The target is a tubulin/FtsZ GTPase domain-containing protein from Arcobacteraceae, and the sequence used here may represent just one domain. Its binding site spans several helices and adjoining loops, mixing aromatic and aliphatic side chains with polar ones.

Target sequence: MKKVTIIGLGGAGINFLNYLRKKELKNLDLKLLPIEDENIDKNLIEKEIIKDSKVFVVFGVGSNIEKYLLLSDILNQLNLISSYIVLKPFSFEAKTKLQQFENIVEKFKDKSLKIIENDIIQSLGDNLSIKDGFENIDNEIFEFIKLELSKS

Starting binder, a 74-residue minibinder: MSEETKEKIFERAKKFKKQVEKEGLMPPEKIKKINDKHMKKAIDKLTKEFEGEELNEYKINTIALLVLVLASLQ

Here is the predicted structure of the unmutated complex.
Amino acid sequence: MKKVTIIGLGGAGINFLNYLRKKELKNLDLKLLPIEDENIDKNLIEKEIIKDSKVFVVFGVGSNIEKYLLLSDILNQLNLISSYIVLKPFSFEAKTKLQQFENIVEKFKDKSLKIIENDIIQSLGDNLSIKDGFENIDNEIFEFIKLELSKS
Amino acid sequence: MSEETKEKIFERAKKFKKQVEKEGLMPPEKIKKINDKHMKKAIDKLTKEFEGEELNEYKINTIALLVLVLASLQ
Repeated sequence: MKKVTIIGLGGAGINFLNYLRKKELKNLDLKLLPIEDENIDKNLIEKEIIKDSKVFVVFGVGSNIEKYLLLSDILNQLNLISSYIVLKPFSFEAKTKLQQFENIVEKFKDKSLKIIENDIIQSLGDNLSIKDGFENIDNEIFEFIKLELSKS
Repeated sequence: MSEETKEKIFERAKKFKKQVEKEGLMPPEKIKKINDKHMKKAIDKLTKEFEGEELNEYKINTIALLVLVLASLQ
């Protein structure tokens, strides 16, 4: 049985964990770990994480990228294989937020980083609903995690 | 969804619209379609399925941004 920890960091990451709790995941030793940006603590993470698990970190772009780097350093110190999933802001969001996204991409160049674009919600056009928009993003994240777990 | 929550989303969308205007983040023809009438219609459409659910700040912000998208398509 595969050991998996999924960290939802900040509002977007925690929202994804809430989506995932409604899903039936079989044949996994699974931990869902919600972390608010201000509560990144190595001792808490080491206590709560499944030992030797594959780790996924889901997050949106916040005001300060240093917390994402702190979490990645903690996971490295714990010798955990980690994949990172970032939600790229809408193309019409503030330029400073998009600059922070570009900084994340640069800082995470040597890590497993999957980019999920919020702009895919716009592809729903006239049929856009809040439920469909969130579910489309969350399903993209879920499908990526399933794909990564299917690799040996 | 409560009228208080709809007002919060509307005010947040107006704030985001001002940022879009200031930074030129949308074509002018889309920006002029984003008015109070179109935003309120978008809010009603987008929030119909959230009856009884709690909305955190992330969801409120995301909904407000989607209000701009729908309003811009009117």

All structures and binding outcomes here came from computation, not experiment. In the starting model, the binder's fourth helix lay across the target's F90, F92, L128, I130 and F134, while its first helix and the following loop met the target's F92, A94 and K95.

Carrying V69R, the first design was predicted to bind about as well as the starting binder. Arginine kept valine's contacts with the target's F92 and Q122 and added a hydrogen bond to Q122. However, the binder's L25 and M26 left the target's F92, which may have offset the gain. The starting design remained the current lead.

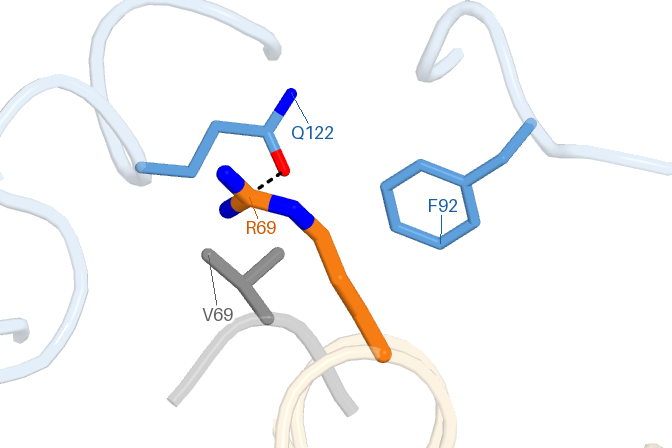
V69R beside the target's F92 and Q122, with the old side chain in gray, the new one in orange and target residues in blue. Each close-up shows one of several predicted models, with close polar atoms joined by dashes; the text counts only contacts that most of the models share.

The predicted affinity of the E53I variant came out behind that of the current lead. This loop glutamate had no stable partner. Isoleucine reached the target's K131, while the binder's E49 lost its contact there. Replacing an acid with a hydrophobic group beside a lysine was plausibly a poor trade.

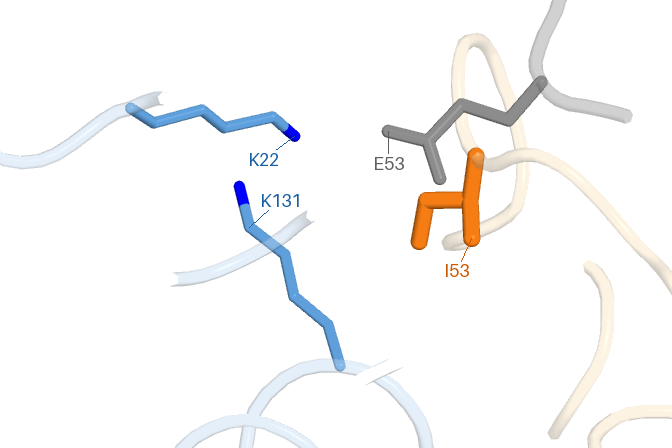
E53I with the target's K22 and K131.

Judged against the current lead, the F50P variant had a firmer modelled hold, and it became the new lead. Phenylalanine had rested against the target's I130 and F134, whereas proline made no lasting contact. Elsewhere, the binder's I63 gained the target's F134, and its L73 reached the target's G125. Proline restricts the backbone, so the altered loop may have let the fourth helix settle better.

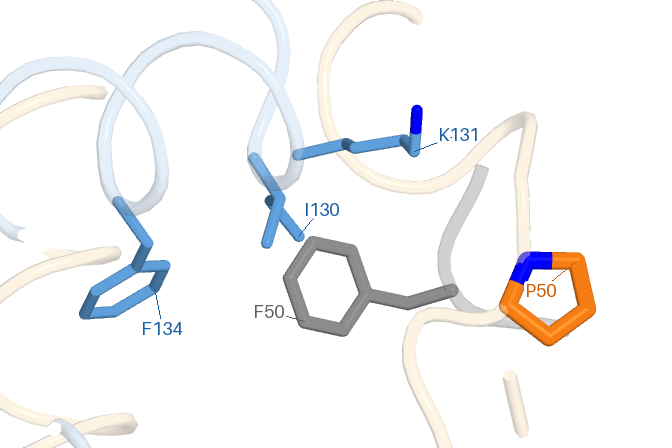
F50P with the target's I130, K131 and F134.

When E23N was applied, predicted binding fell sharply. The glutamate, in the first helix, had lain along the target's K95 and hydrogen-bonded to its backbone. Asparagine is shorter and uncharged, and perhaps could not do the same, but the variant could not be placed reliably enough to tell.

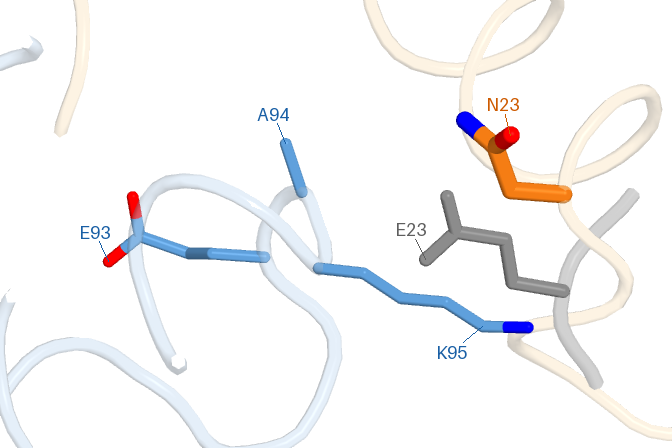
E23N with the target's E93, A94 and K95.

With L65D, the binder was expected to engage the target far less readily. This fourth-helix leucine had nestled against the target's F90, F92 and E93. No trustworthy arrangement emerged for the variant, although a carboxylate would seem ill suited to a spot between aromatic rings and another acid.

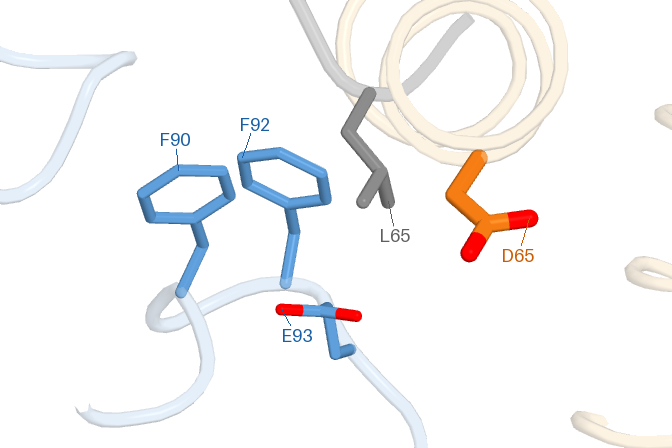
L65D with the target's F90, F92 and E93.

Once K45R was made, computed recognition of the target deteriorated. Arginine preserved this third-helix lysine's hydrogen bond to the backbone of the target's D126. The differences lay farther off, where the binder's Q19 left the target's A94 and its E23 traded side-chain contacts with the target's K95 for a backbone-to-backbone bond. The local contacts did not explain the decline.

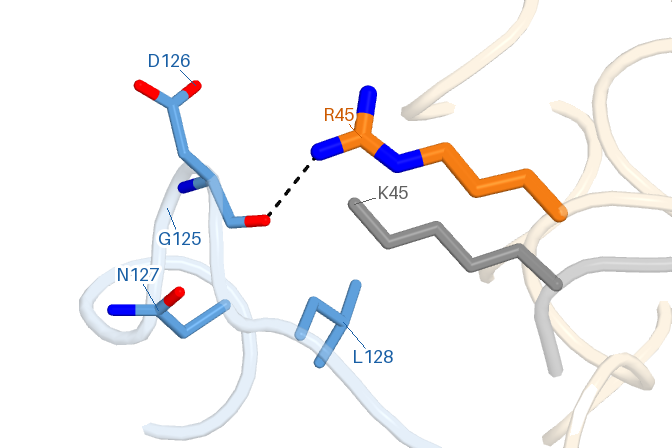
K45R with the target's G125, D126, N127 and L128.

Carrying L70Q, the binder was predicted to bind worse than the current lead. Leucine, late in the fourth helix, had leaned on the target's L128. Glutamine only grazed that residue and the neighboring G125 and D126, and the binder's L73 lost the target's G125. A polar amide was probably a poor replacement for a snug hydrophobic contact.

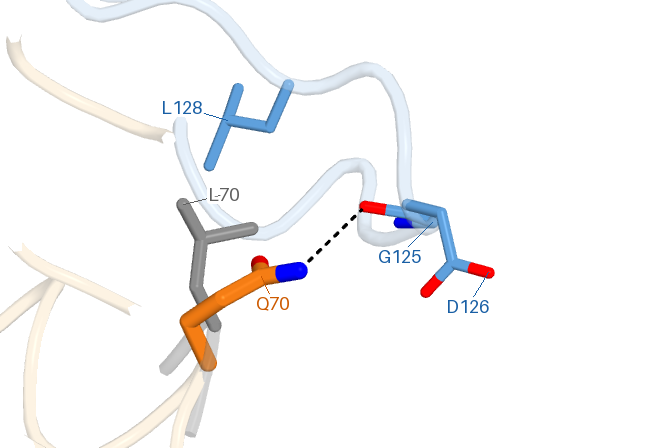
L70Q with the target's G125, D126 and L128.

The computed affinity of the L70F variant also came out behind. Phenylalanine kept the contact with the target's L128, yet the binder's L73 again left the target's G125, and its Q19 left the target's A94. This suggested that shape mattered here as well as hydrophobicity.

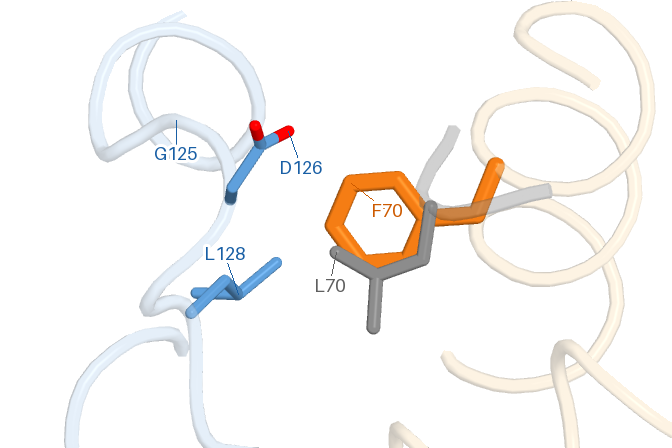
L70F with the target's G125, D126 and L128.

The K59H variant's modelled hold was about as firm as that of the current lead, which stayed in place. Like the original fourth-helix lysine, histidine touched the target's F134, and it also met the target's N15 and hydrogen-bonded to it. The added contacts brought no clear benefit.

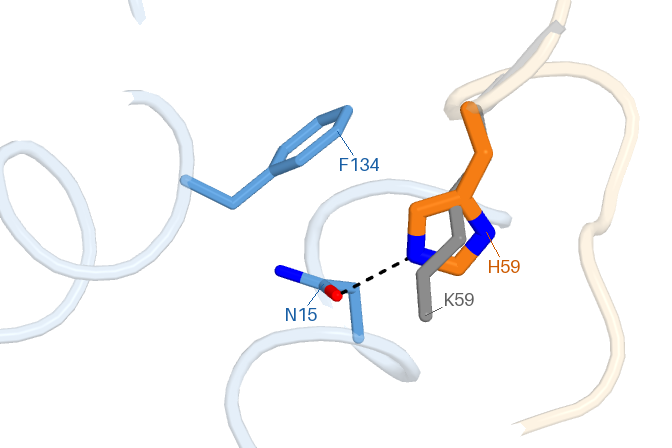
K59H with the target's N15 and F134.

When L70T was applied, predicted binding went down. The short, partly polar threonine scarcely reached the target's L128. As with glutamine and phenylalanine, the binder's L73 came away from the target's G125, suggesting that leucine helped seat this end of the helix.

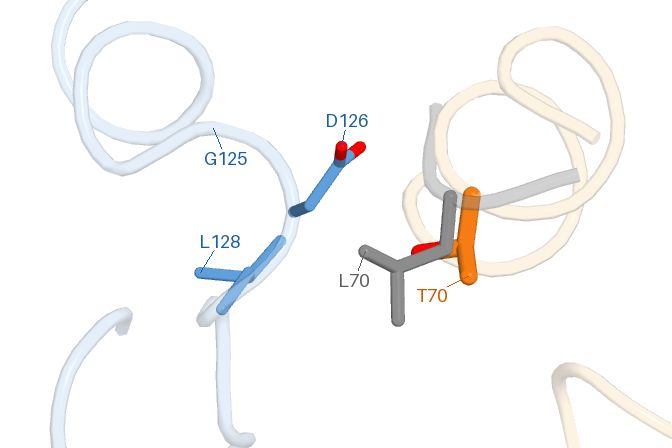
L70T with the target's G125, D126 and L128.

With K59N, the binder was expected to bind less readily. Asparagine retained the target's F134 and hydrogen-bonded to its N15, but lacked histidine's additional packing there, and the binder's L73 lost the target's G125. In neither variant did a hydrogen bond to N15 translate into a predicted gain.

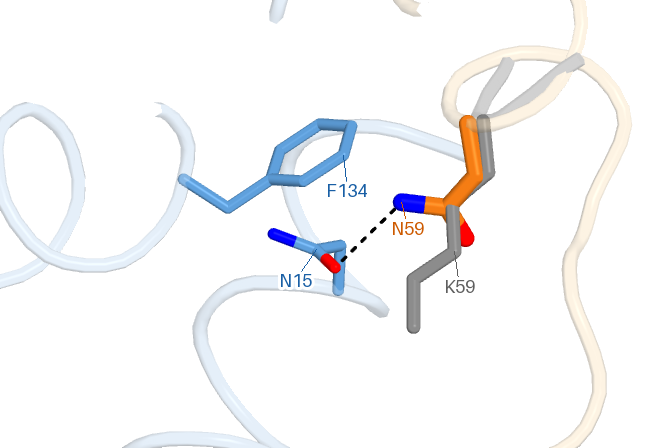
K59N with the target's N15 and F134.

Once Y58W+L65D was introduced into the fourth helix, computed recognition deteriorated greatly. Tryptophan kept tyrosine's contacts with the target's G11, A12, N15 and F134 and added L87. Aspartate lost the target's F90 and sat near the like charge of its E93. The binder shifted, giving up contacts with the target's A94 and K95. Since L65D alone had already been very damaging, tryptophan's own effect remained unknown.

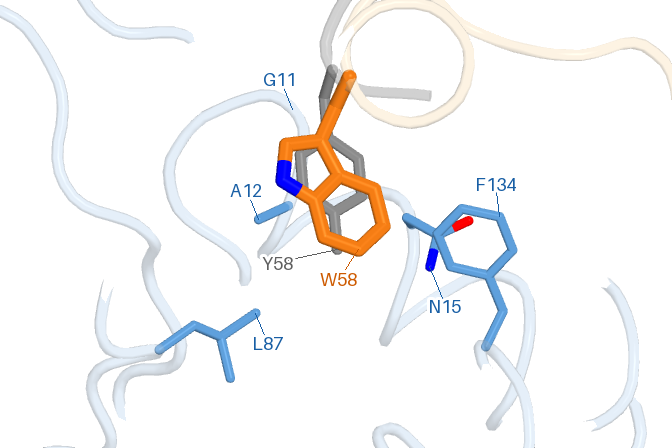
Y58W with the target's G11, A12, N15, L87 and F134.

Carrying T62V+I63L, the binder was predicted to bind far worse. Midway along the fourth helix, valine touched the target's F134 as threonine had, while leucine kept the target's I130 but lost F134. Such modest contact changes hardly accounted for so large a drop, and neither substitution could be blamed individually.

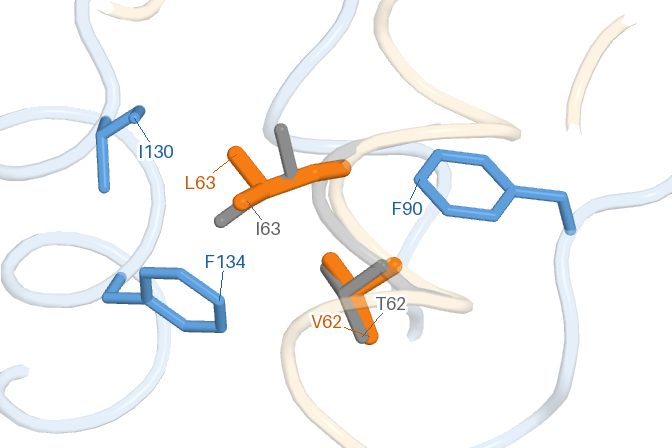
T62V+I63L with the target's F90, I130 and F134.

The predicted affinity of the T62F variant came out ahead, making it the current lead, with F50P retained. Threonine had touched only the target's F134, whereas phenylalanine reached F90, I121, G133 and F134. The ring appeared to fill a hydrophobic hollow beyond the reach of threonine or valine. That evidently outweighed the binder's I63 losing the target's F134 and its L66 losing the target's F90.

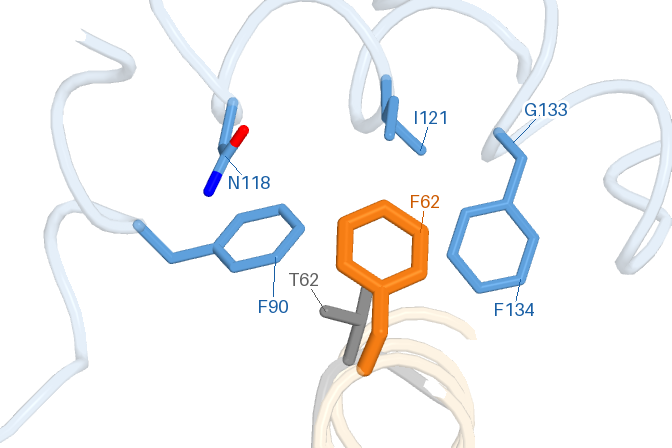
T62F with the target's F90, N118, I121, G133 and F134.

Judged against this lead, the L65D variant had a looser modelled hold, though the penalty was smaller than before. Aspartate stayed against the target's F90 and F92, but again brought its negative charge close to the target's E93. The binder's F62 may have steadied the complex without curing the mismatch.

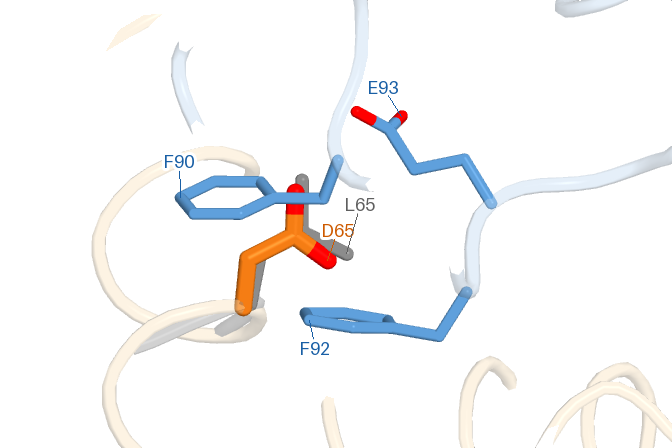
L65D with the target's F90, F92 and E93.

When L25F was applied, predicted binding dropped steeply. Leucine, in the loop after the first helix, had fitted against the target's F92, E93 and K95. Phenylalanine lay against K95 and L98 instead, holding F92 through a backbone hydrogen bond. The binder's E23 lost its original hydrogen bond to the target's K95, and its Q19 left the target's A94. The larger ring seemed to force this corner into a less favorable arrangement.

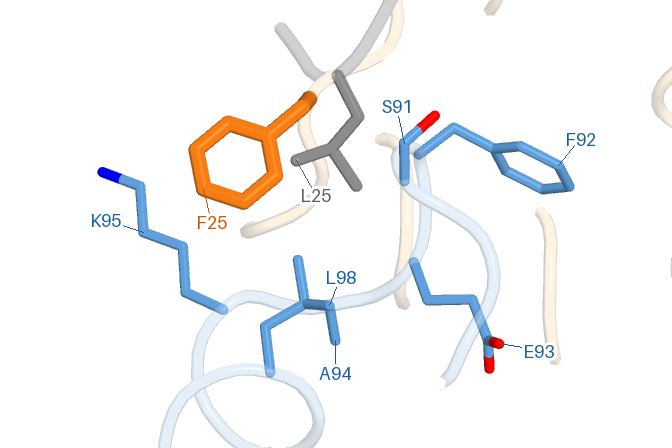
L25F with the target's S91, F92, E93, A94, K95 and L98.

With E23N, now in the lead containing F62, the binder was again expected to bind far less readily. Glutamate had still been gripping the target's K95, and the asparagine variant once more gave no dependable placement. Better packing in the fourth helix apparently could not compensate.

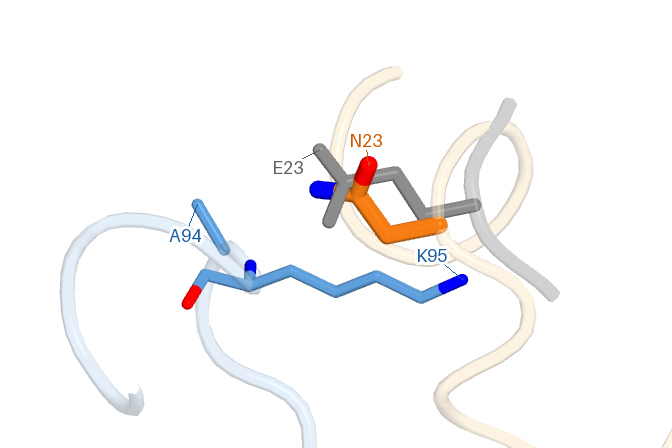
E23N, laid onto the earlier design's pose, with the target's A94 and K95.

Once E49D+V69I was made, computed recognition improved, and this design became the current lead. Neither acid at loop position 49 had a stable target contact. Isoleucine kept valine's contacts with the target's F92 and Q122 and extended to F90 and L128, while the binder's F62 gained the target's I137. Fuller hydrophobic packing was a plausible explanation, but the substitutions were not tested separately.

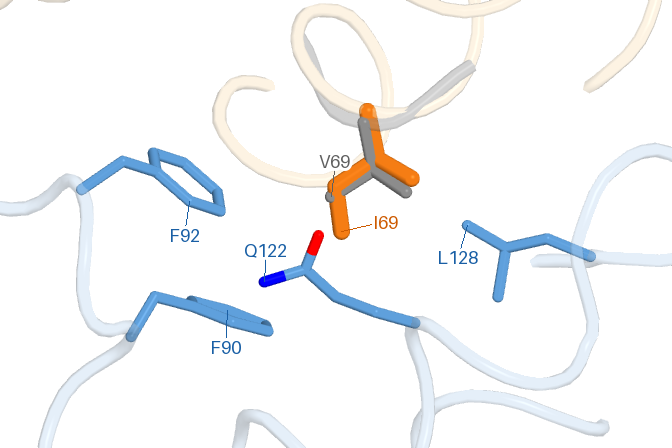
V69I with the target's F90, F92, Q122 and L128.

The best design overall therefore carried E49D+F50P+T62F+V69I. It was predicted to bind far better than the starting binder, with a confidently modelled interface.

Final sequence: MSEETKEKIFERAKKFKKQVEKEGLMPPEKIKKINDKHMKKAIDKLTKDPEGEELNEYKINFIALLVLILASLQ

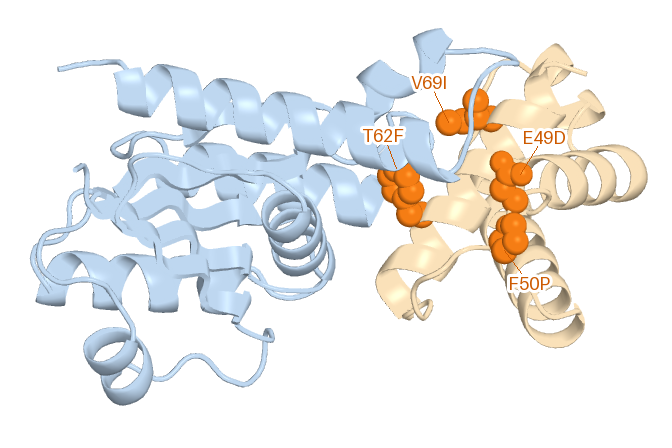
The whole final complex, with the target in pale blue, the binder in pale orange and side chains that differ from the start as orange spheres.

Overall, the predictions favored a close-fitting hydrophobic face on the binder's fourth helix. They preferred phenylalanine at 62, in the hollow around the target's F90, I121 and F134, leucine at 65 against the target's F90 and F92, and leucine at 70 against its L128. Isoleucine at 69 suited this face, though its benefit was seen only alongside E49D. At the edges, they favored the binder's E23 and L25 against the target loop leading into K95, lysine over arginine at 45, and proline in the loop at 50.

The predictions argued against an acid at binder position 65, asparagine at 23 or 59, a bulky ring at 25, isoleucine at 53, the T62V+I63L pair, and every replacement tried for L70. Extra hydrogen bonds to the target's N15 or Q122 brought no predicted advantage, whereas filling the hydrophobic hollow did.